# Mutating a minibinder against a ParE-like toxin domain

The target is a bacterial protein with a ParE-like toxin domain. The site spans helices, strands and loops, mixing aromatic side chains with charged ones. The binder is a helical protein of 94 residues.

Target sequence: MKHRATSDFWYYYRQLPPHIQKLADKCYEKLKQDPYYPSLHFKKVGQFWSVRIGIHYRAIAVQDKDELAWFWIGHHAEYDKIV

Starting binder: MSEKLRSALLKFLVHAYRIVLEEGLSSDIADKVTKMAREAINKGEASEESKEKIIKSVREILEKAGAPGKKIDKIVKEIAEALEEFFKIWRAEQ

Modelled complex:
Amino acid sequence: MKHRATSDFWYYYRQLPPHIQKLADKCYEKLKQDPYYPSLHFKKVGQFWSVRIGIHYRAIAVQDKDELAWFWIGHHAEYDKIV
Amino acid sequence: MSEKLRSALLKFLVHAYRIVLEEGLSSDIADKVTKMAREAINKGEASEESKEKIIKSVREILEKAGAPGKKIDKIVKEIAEALEEFFKIWRAEQ
Repeated sequence: MKHRATSDFWYYYRQLPPHIQKLADKCYEKLKQDPYYPSLHFKKVGQFWSVRIGIHYRAIAVQDKDELAWFWIGHHAEYDKIV
Repeated sequence: MSEKLRSALLKFLVHAYRIVLEEGLSSDIADKVTKMAREAINKGEASEESKEKIIKSVREILEKAGAPGKKIDKIVKEIAEALEEFFKIWRAEQ
């Protein structure tokens, strides 16, 4: 499974507090190394893939063939309105 | 931008991205389309002129990428329909 971050992902990422940006970076590296690491909660949700970034944040990807395009990152309150 | 409009924007962007992928075009093309639309919406206003400019730009991106004309027509139509749904929400908040 290949991963990419879209221009829209980085747009939302740049709006996060710096400490959440650092946590997102760690989660992304962990996802590439070990997608089954329990704290990631990496799973398919409807037509997307989802990960947890700490307790309060989520990221969403859409799948294209063998690649996940990470599209959005934000607070779980916004995530709940999307999924 | 209101929270309602932010959610509507994201739903549109996700939908537009999927429309491009569902026609078998690359994620790079989908990314260019959604990036352009997001930037235009952020700079623009809830006007028919702004909407038509975005639709024209979608077509131009797809043409430059070499997409087949039948796919371009279908993608443009579907994105225009999705964009109108976003613009309805945007106008309602004016």

All structures and binding effects here are computed predictions, not measurements. Each mutant is built from and compared with the template, the best design so far.

## Tyr17 to Val, Asp31 to Tyr

Q: How would you characterise the effect of Tyr17 to Val with Asp31 to Tyr?

A: Predicted binding is essentially unaltered, so the template stays. In helix 1, Val17 gives up packing against the target's Thr6, Ala69 and Phe71. In helix 2, Tyr31 loses a salt bridge to target Arg4 but covers those same residues, so one ring may substitute for the other.

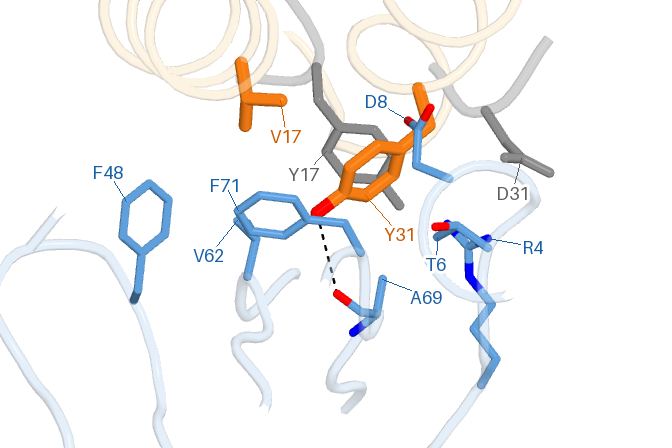
Tyr17 to Val and Asp31 to Tyr near target Thr6, Ala69 and Phe71, with old side chains gray, new ones orange and the target blue. In every panel, a dashed line is a polar contact in that particular model; only those that persist from model to model count as bonds in the text.

## Lys35 to Leu

Q: What's the verdict on Lys35 to Leu?

A: Unfavourable, with weaker predicted binding. Both side chains rest on target Ser7, so that contact explains little. Leucine may be too greasy for this polar spot.

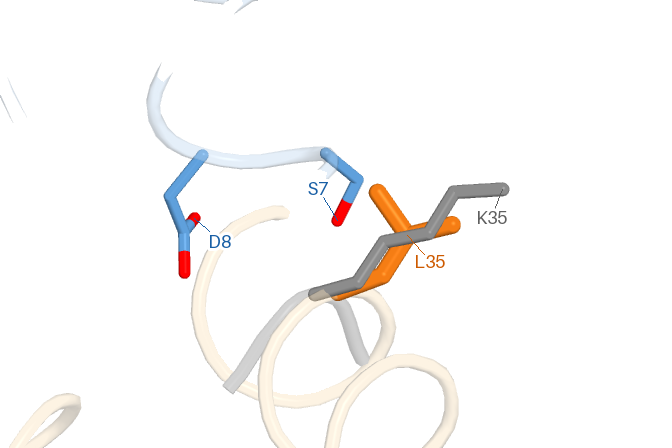
Lys35 to Leu beside target Ser7 and Asp8.

## Arg6 to Phe, Arg38 to Ser

Q: What do Arg6 to Phe and Arg38 to Ser do to affinity?

A: They lower it sharply in the prediction. Phe6 trades a salt bridge to target Glu78 for packing on Tyr12, Trp72 and Ile82. Ser38 hydrogen-bonds to target Asp8 but loses the salt bridge there and the packing on Tyr11. Either mutation could be responsible.

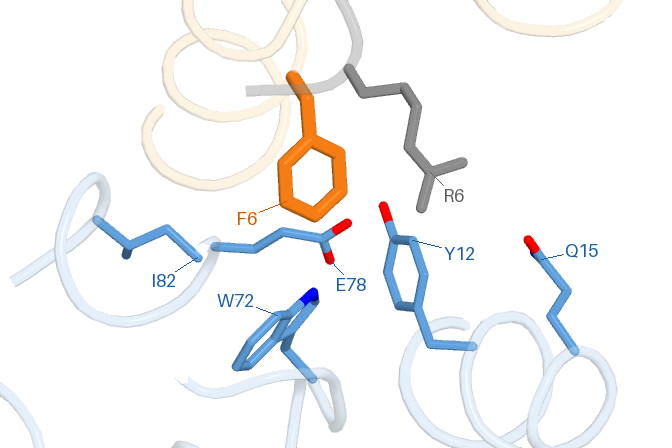
Arg6 to Phe near target Tyr12, Trp72, Glu78 and Ile82.

## Ser7 to Ala

Q: Compared with the template, does Ser7 to Ala improve binding?

A: Yes, predicted binding improves, and this becomes the template. In helix 1, serine only grazes target Lys81, whereas alanine packs against Ile82. A methyl group probably suits that nonpolar neighbour better, and alanine also favours helices.

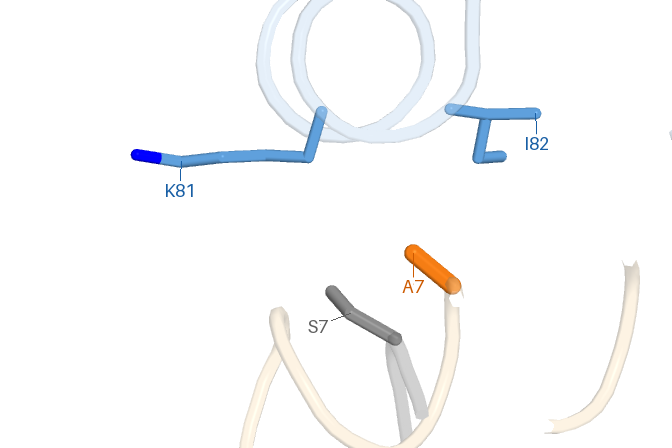
Ser7 to Ala beside target Lys81 and Ile82.

## Arg18 to Val

Q: How would you describe the effect of Arg18 to Val?

A: Predicted binding suffers. Arginine hydrogen-bonds to the side chain and backbone of target Gln47 and lies against Val62. Valine is short and its side chain cannot hydrogen-bond, which may cost this template some grip.

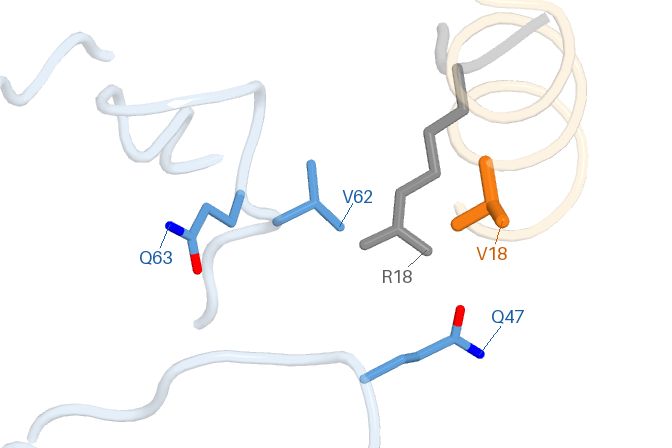
Arg18 to Val near target Gln47 and Val62.

## Lys35 to Glu

Q: What's the verdict on Lys35 to Glu?

A: Neutral, with predicted binding about unchanged. Glutamate still rests on target Ser7. Given the leucine result, polarity may matter more here than the sign of the charge.

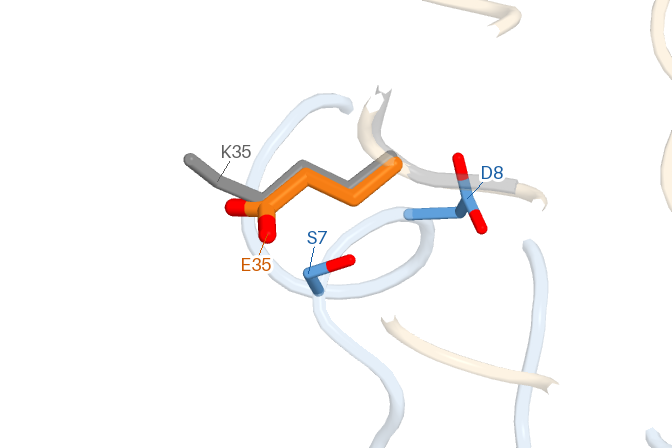
Lys35 to Glu beside target Ser7 and Asp8.

## Glu3 to Ala, Leu10 to Val

Q: What do Glu3 to Ala and Leu10 to Val do to affinity?

A: They raise predicted affinity, and both enter the template. Ala3 still touches target Lys81. Val10 keeps the target's Trp72 and Ile82 while exchanging Phe71 for Tyr12, and binder Lys11 gains a hydrogen bond to the backbone of target Lys81. Smaller side chains may let helix 1 settle closer, though neither mutation can be credited alone.

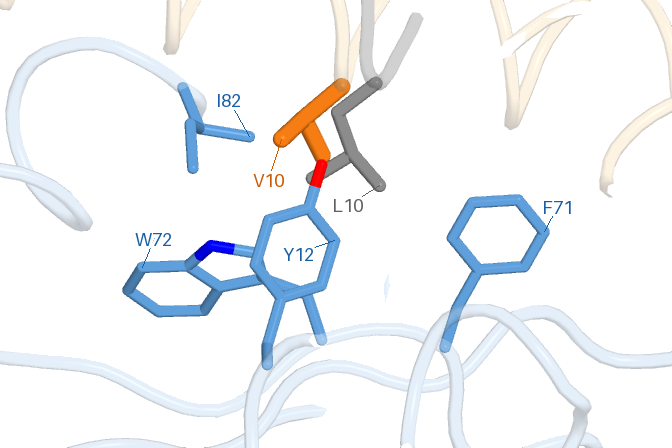
Leu10 to Val among target Tyr12, Phe71, Trp72 and Ile82.

## Val14 to Glu, Asp31 to Pro

Q: Do Val14 to Glu and Asp31 to Pro improve on the template?

A: No, predicted binding declines steeply. Glu14 puts a charge against target Phe48 and loses Phe71. Pro31 drops the salt bridge to target Arg4 and the hydrogen bonds to Ser7, and may distort helix 2. Both are plausible causes.

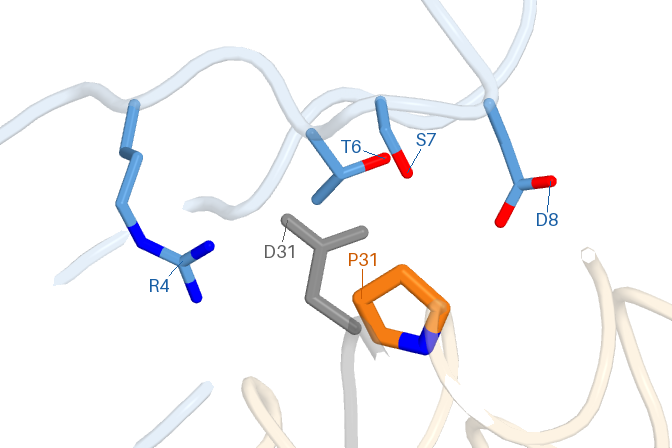
Asp31 to Pro near target Arg4, Thr6 and Ser7.

## Lys4 to Glu, Arg18 to Lys

Q: How would you characterise Lys4 to Glu with Arg18 to Lys?

A: Modelled binding is about the same. Glu4 adds a salt bridge to target Lys81 without evident benefit. Lys18, long and positive like arginine, still reaches the target's Gln47 and Val62.

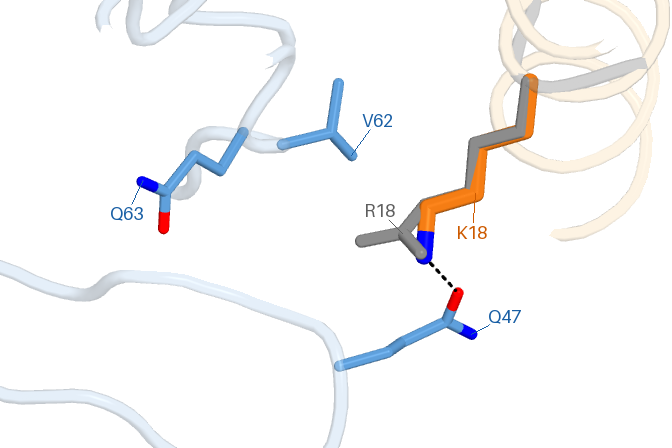
Arg18 to Lys near target Gln47 and Val62.

## Ala3 to Phe, Lys11 to Tyr

Q: What's the verdict on Ala3 to Phe with Lys11 to Tyr?

A: Unfavourable: binding is predicted to weaken. Phe3 spreads over the target's Ala77, Glu78 and Lys81, but Tyr11 loses the hydrogen bond to the Lys81 backbone and most packing on Ile82. The added contact apparently fails to compensate.

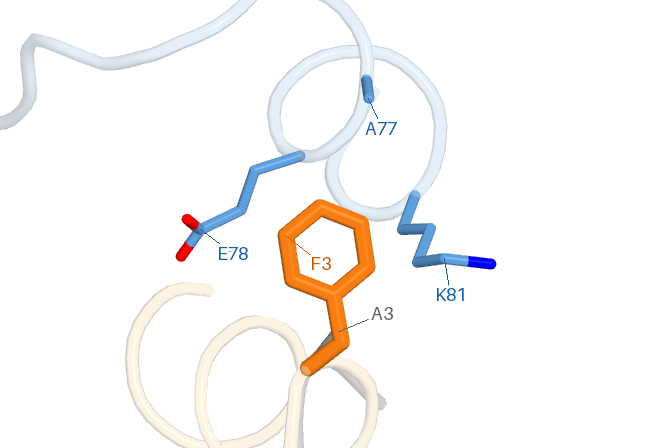
Ala3 to Phe against target Ala77, Glu78 and Lys81.

## Val10 to Trp, Leu13 to Val

Q: What do Val10 to Trp and Leu13 to Val do to affinity?

A: They greatly lower predicted affinity. Trp10 reaches further, to the target's Phe48, Ile60 and Phe71, but Val13 loses Phe71, and binder Ala7 and Lys11 lose their hold on target Lys81. The bulky ring may push helix 1 away, or the shortened residue 13 may leave a gap.

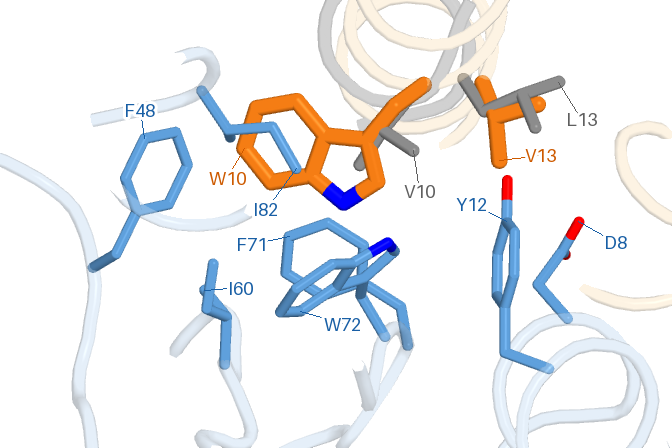
Val10 to Trp and Leu13 to Val near target Phe48, Ile60, Phe71 and Trp72.

## Ser27 to Tyr, Asp28 to Tyr

Q: Does the mutant with Ser27 to Tyr and Asp28 to Tyr bind better than the template?

A: No, predicted binding is on a par. Target Arg4 loses its salt bridges to binder Asp28 and Asp31, but Tyr27 packs against it and hydrogen-bonds to it, perhaps balancing the loss.

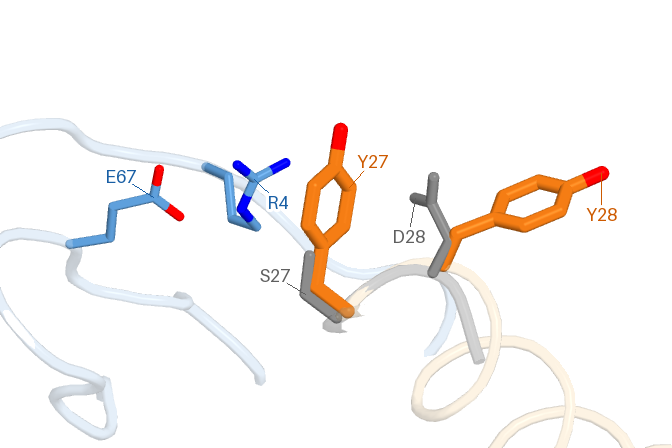
Ser27 to Tyr and Asp28 to Tyr near target Arg4 and Glu67.

## Tyr17 to Gln, Asn42 to Leu

Q: How would you describe the effect of Tyr17 to Gln with Asn42 to Leu?

A: Predicted binding suffers badly, and the binder adopts a different pose. Gln17 keeps a hydrogen bond to target Arg4 but loses the packing on Thr6, Val62, Ala69 and Phe71, this time with no Tyr31 to fill in. Leu42 also loses a hydrogen bond to target Tyr11, so the cause may be shared.

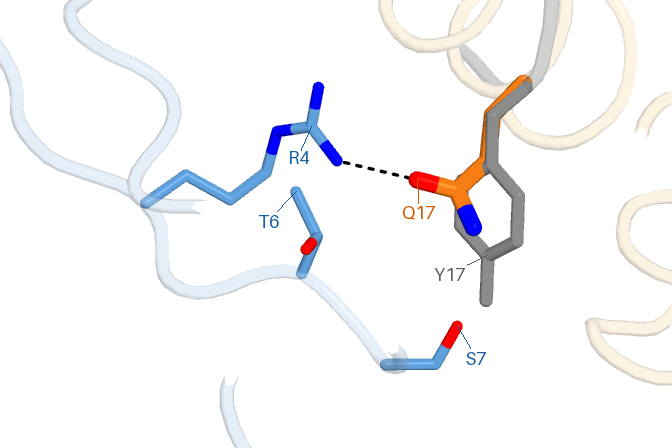
Tyr17 to Gln near target Arg4, Thr6 and Ser7, with the old binder laid onto the new pose.

## Lys4 to Ile, Arg6 to Lys

Q: What's the verdict on Lys4 to Ile with Arg6 to Lys?

A: Neutral, with little predicted change. Residue 4 makes no lasting target contact either way. Lys6 only brushes target Glu78, suggesting that the arginine's salt bridge is dispensable.

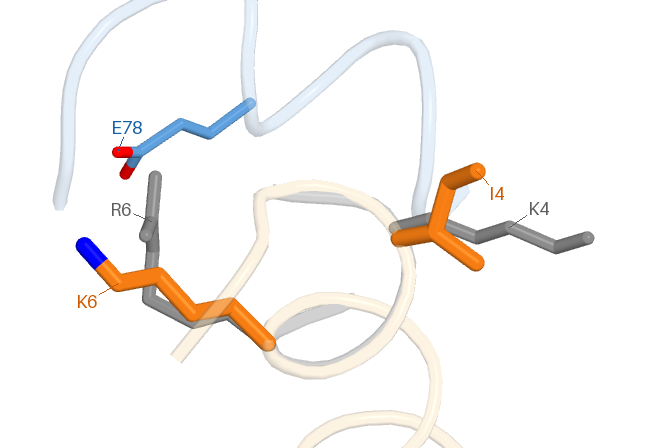
Arg6 to Lys and Lys4 to Ile, shown with target Glu78.

## Lys51 to Phe

Q: What does Lys51 to Phe do to affinity?

A: It leaves predicted affinity about unchanged. This position lies in helix 3, and neither side chain engages the target.

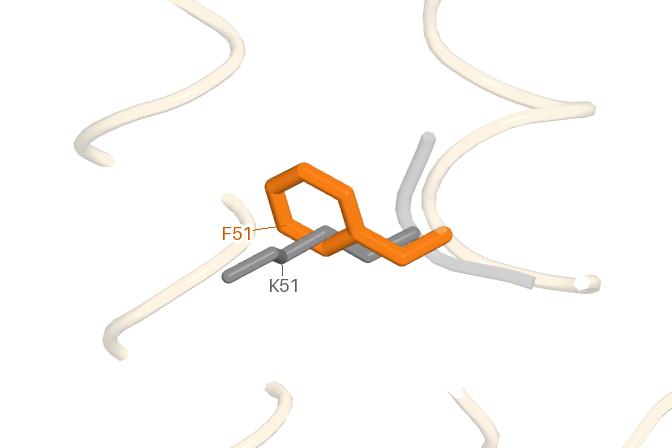
Lys51 to Phe, with no target residue close enough to draw.

## Arg38 to His

Q: Does Arg38 to His improve on the template?

A: No, computed binding is comparable. Histidine replaces the salt bridge to target Asp8 with a hydrogen bond and packs on Tyr11 and Tyr12. A flat, polar side chain seems able to stand in for arginine.

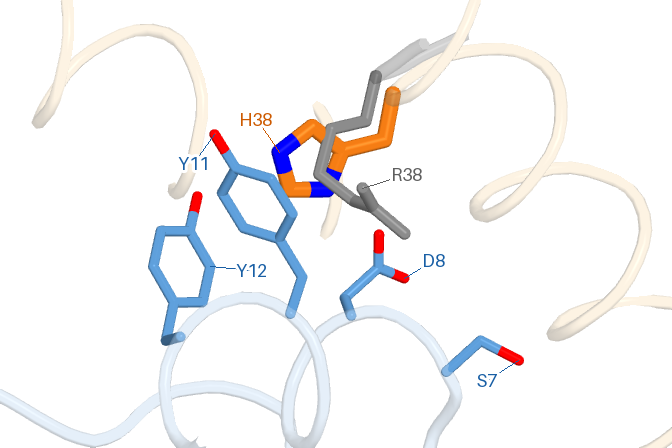
Arg38 to His near target Asp8, Tyr11 and Tyr12.

## Arg18 to Val

Q: How would you characterise Arg18 to Val in the template that carries Ala3 and Val10?

A: Predicted binding is essentially unaltered. Valine again loses the hydrogen bonding to target Gln47, yet the earlier penalty is absent. The contacts do not show why, but the arginine's value seems to depend on the template.

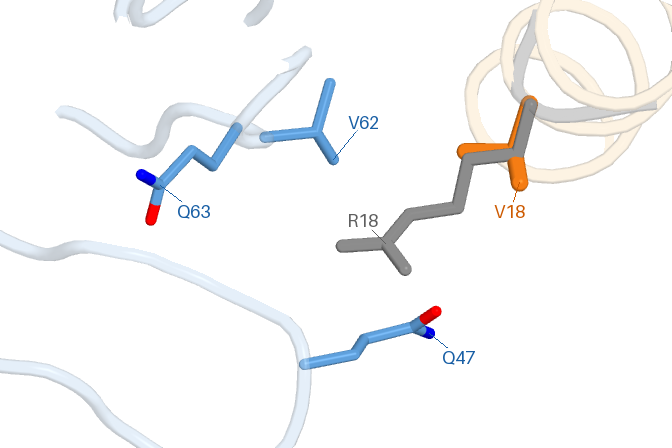
Arg18 to Val near target Gln47, Val62 and Gln63.

## Val10 to Met, Leu13 to Lys

Q: What's the verdict on Val10 to Met with Leu13 to Lys?

A: Strongly unfavourable, with much weaker predicted binding. Met10 keeps valine's partners and adds target Phe71. Lys13 leaves Phe71 to form a salt bridge with target Asp8, which loses its hydrogen bond to binder Thr34. Placing a charge beside the aromatic patch may be costly, as may crowding at position 10.

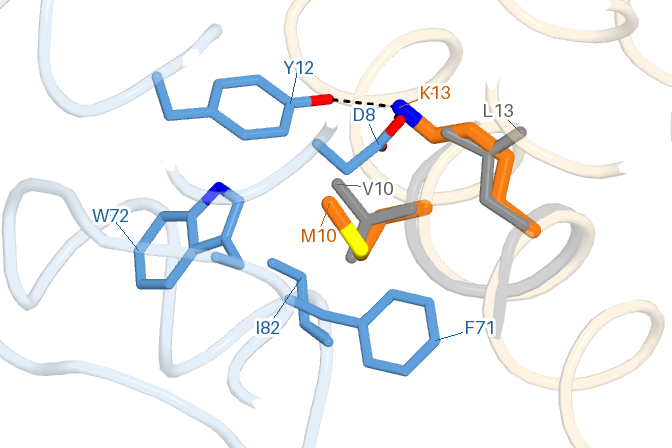
Val10 to Met and Leu13 to Lys near target Asp8, Tyr12 and Phe71.

## Leu21 to Ile, Arg38 to Lys

Q: What do Leu21 to Ile and Arg38 to Lys do to affinity?

A: They lower it steeply in the prediction. Ile21 still touches target Asp64, and Lys38 keeps the Asp8 salt bridge and Tyr11 packing. Binder Lys11 loses its hydrogen bond, but the contacts hardly explain so large a drop.

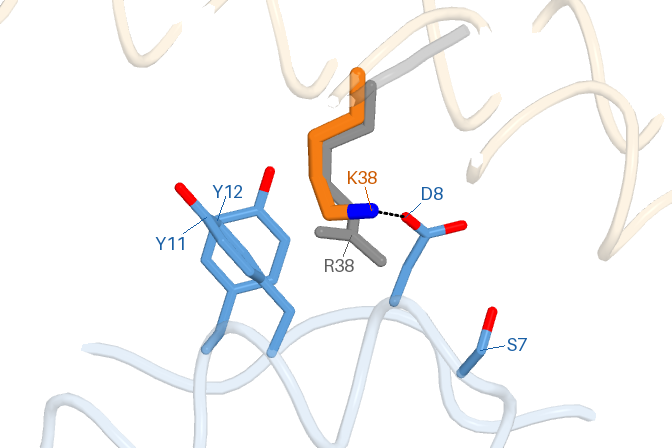
Arg38 to Lys near target Asp8 and Tyr11.

## What this target wants

The best design carries Glu3 to Ala, Ser7 to Ala and Leu10 to Val. It is predicted to bind far better than the start, with a confidently modelled interface.

Final binder: MSAKLRAALVKFLVHAYRIVLEEGLSSDIADKVTKMAREAINKGEASEESKEKIIKSVREILEKAGAPGKKIDKIVKEIAEALEEFFKIWRAEQ

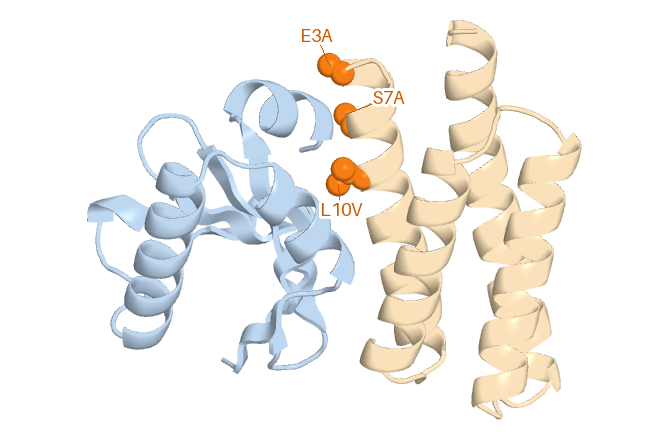
The final complex, with the target pale blue, the binder pale orange and the changed side chains as orange spheres.

The predictions favour small nonpolar residues at binder positions 3, 7 and 10, where helix 1 meets the target's Lys81, Ile82 and Trp72. They favour keeping Leu13, Val14 and Tyr17 over the patch around target Phe71, and Lys11 reaching the target's Lys81 backbone. In helix 2, they favour polar partners: Asp31 for the target's Arg4 and Ser7, a charged residue at 35, and arginine or histidine at 38 for the target's Asp8 and Tyr11.

They disfavour bulk at 10, charge at 13 or 14, proline at 31 and losing the ring at 17 without a replacement, although these warnings all come from paired mutations. Extra contacts alone do not ensure better predicted binding.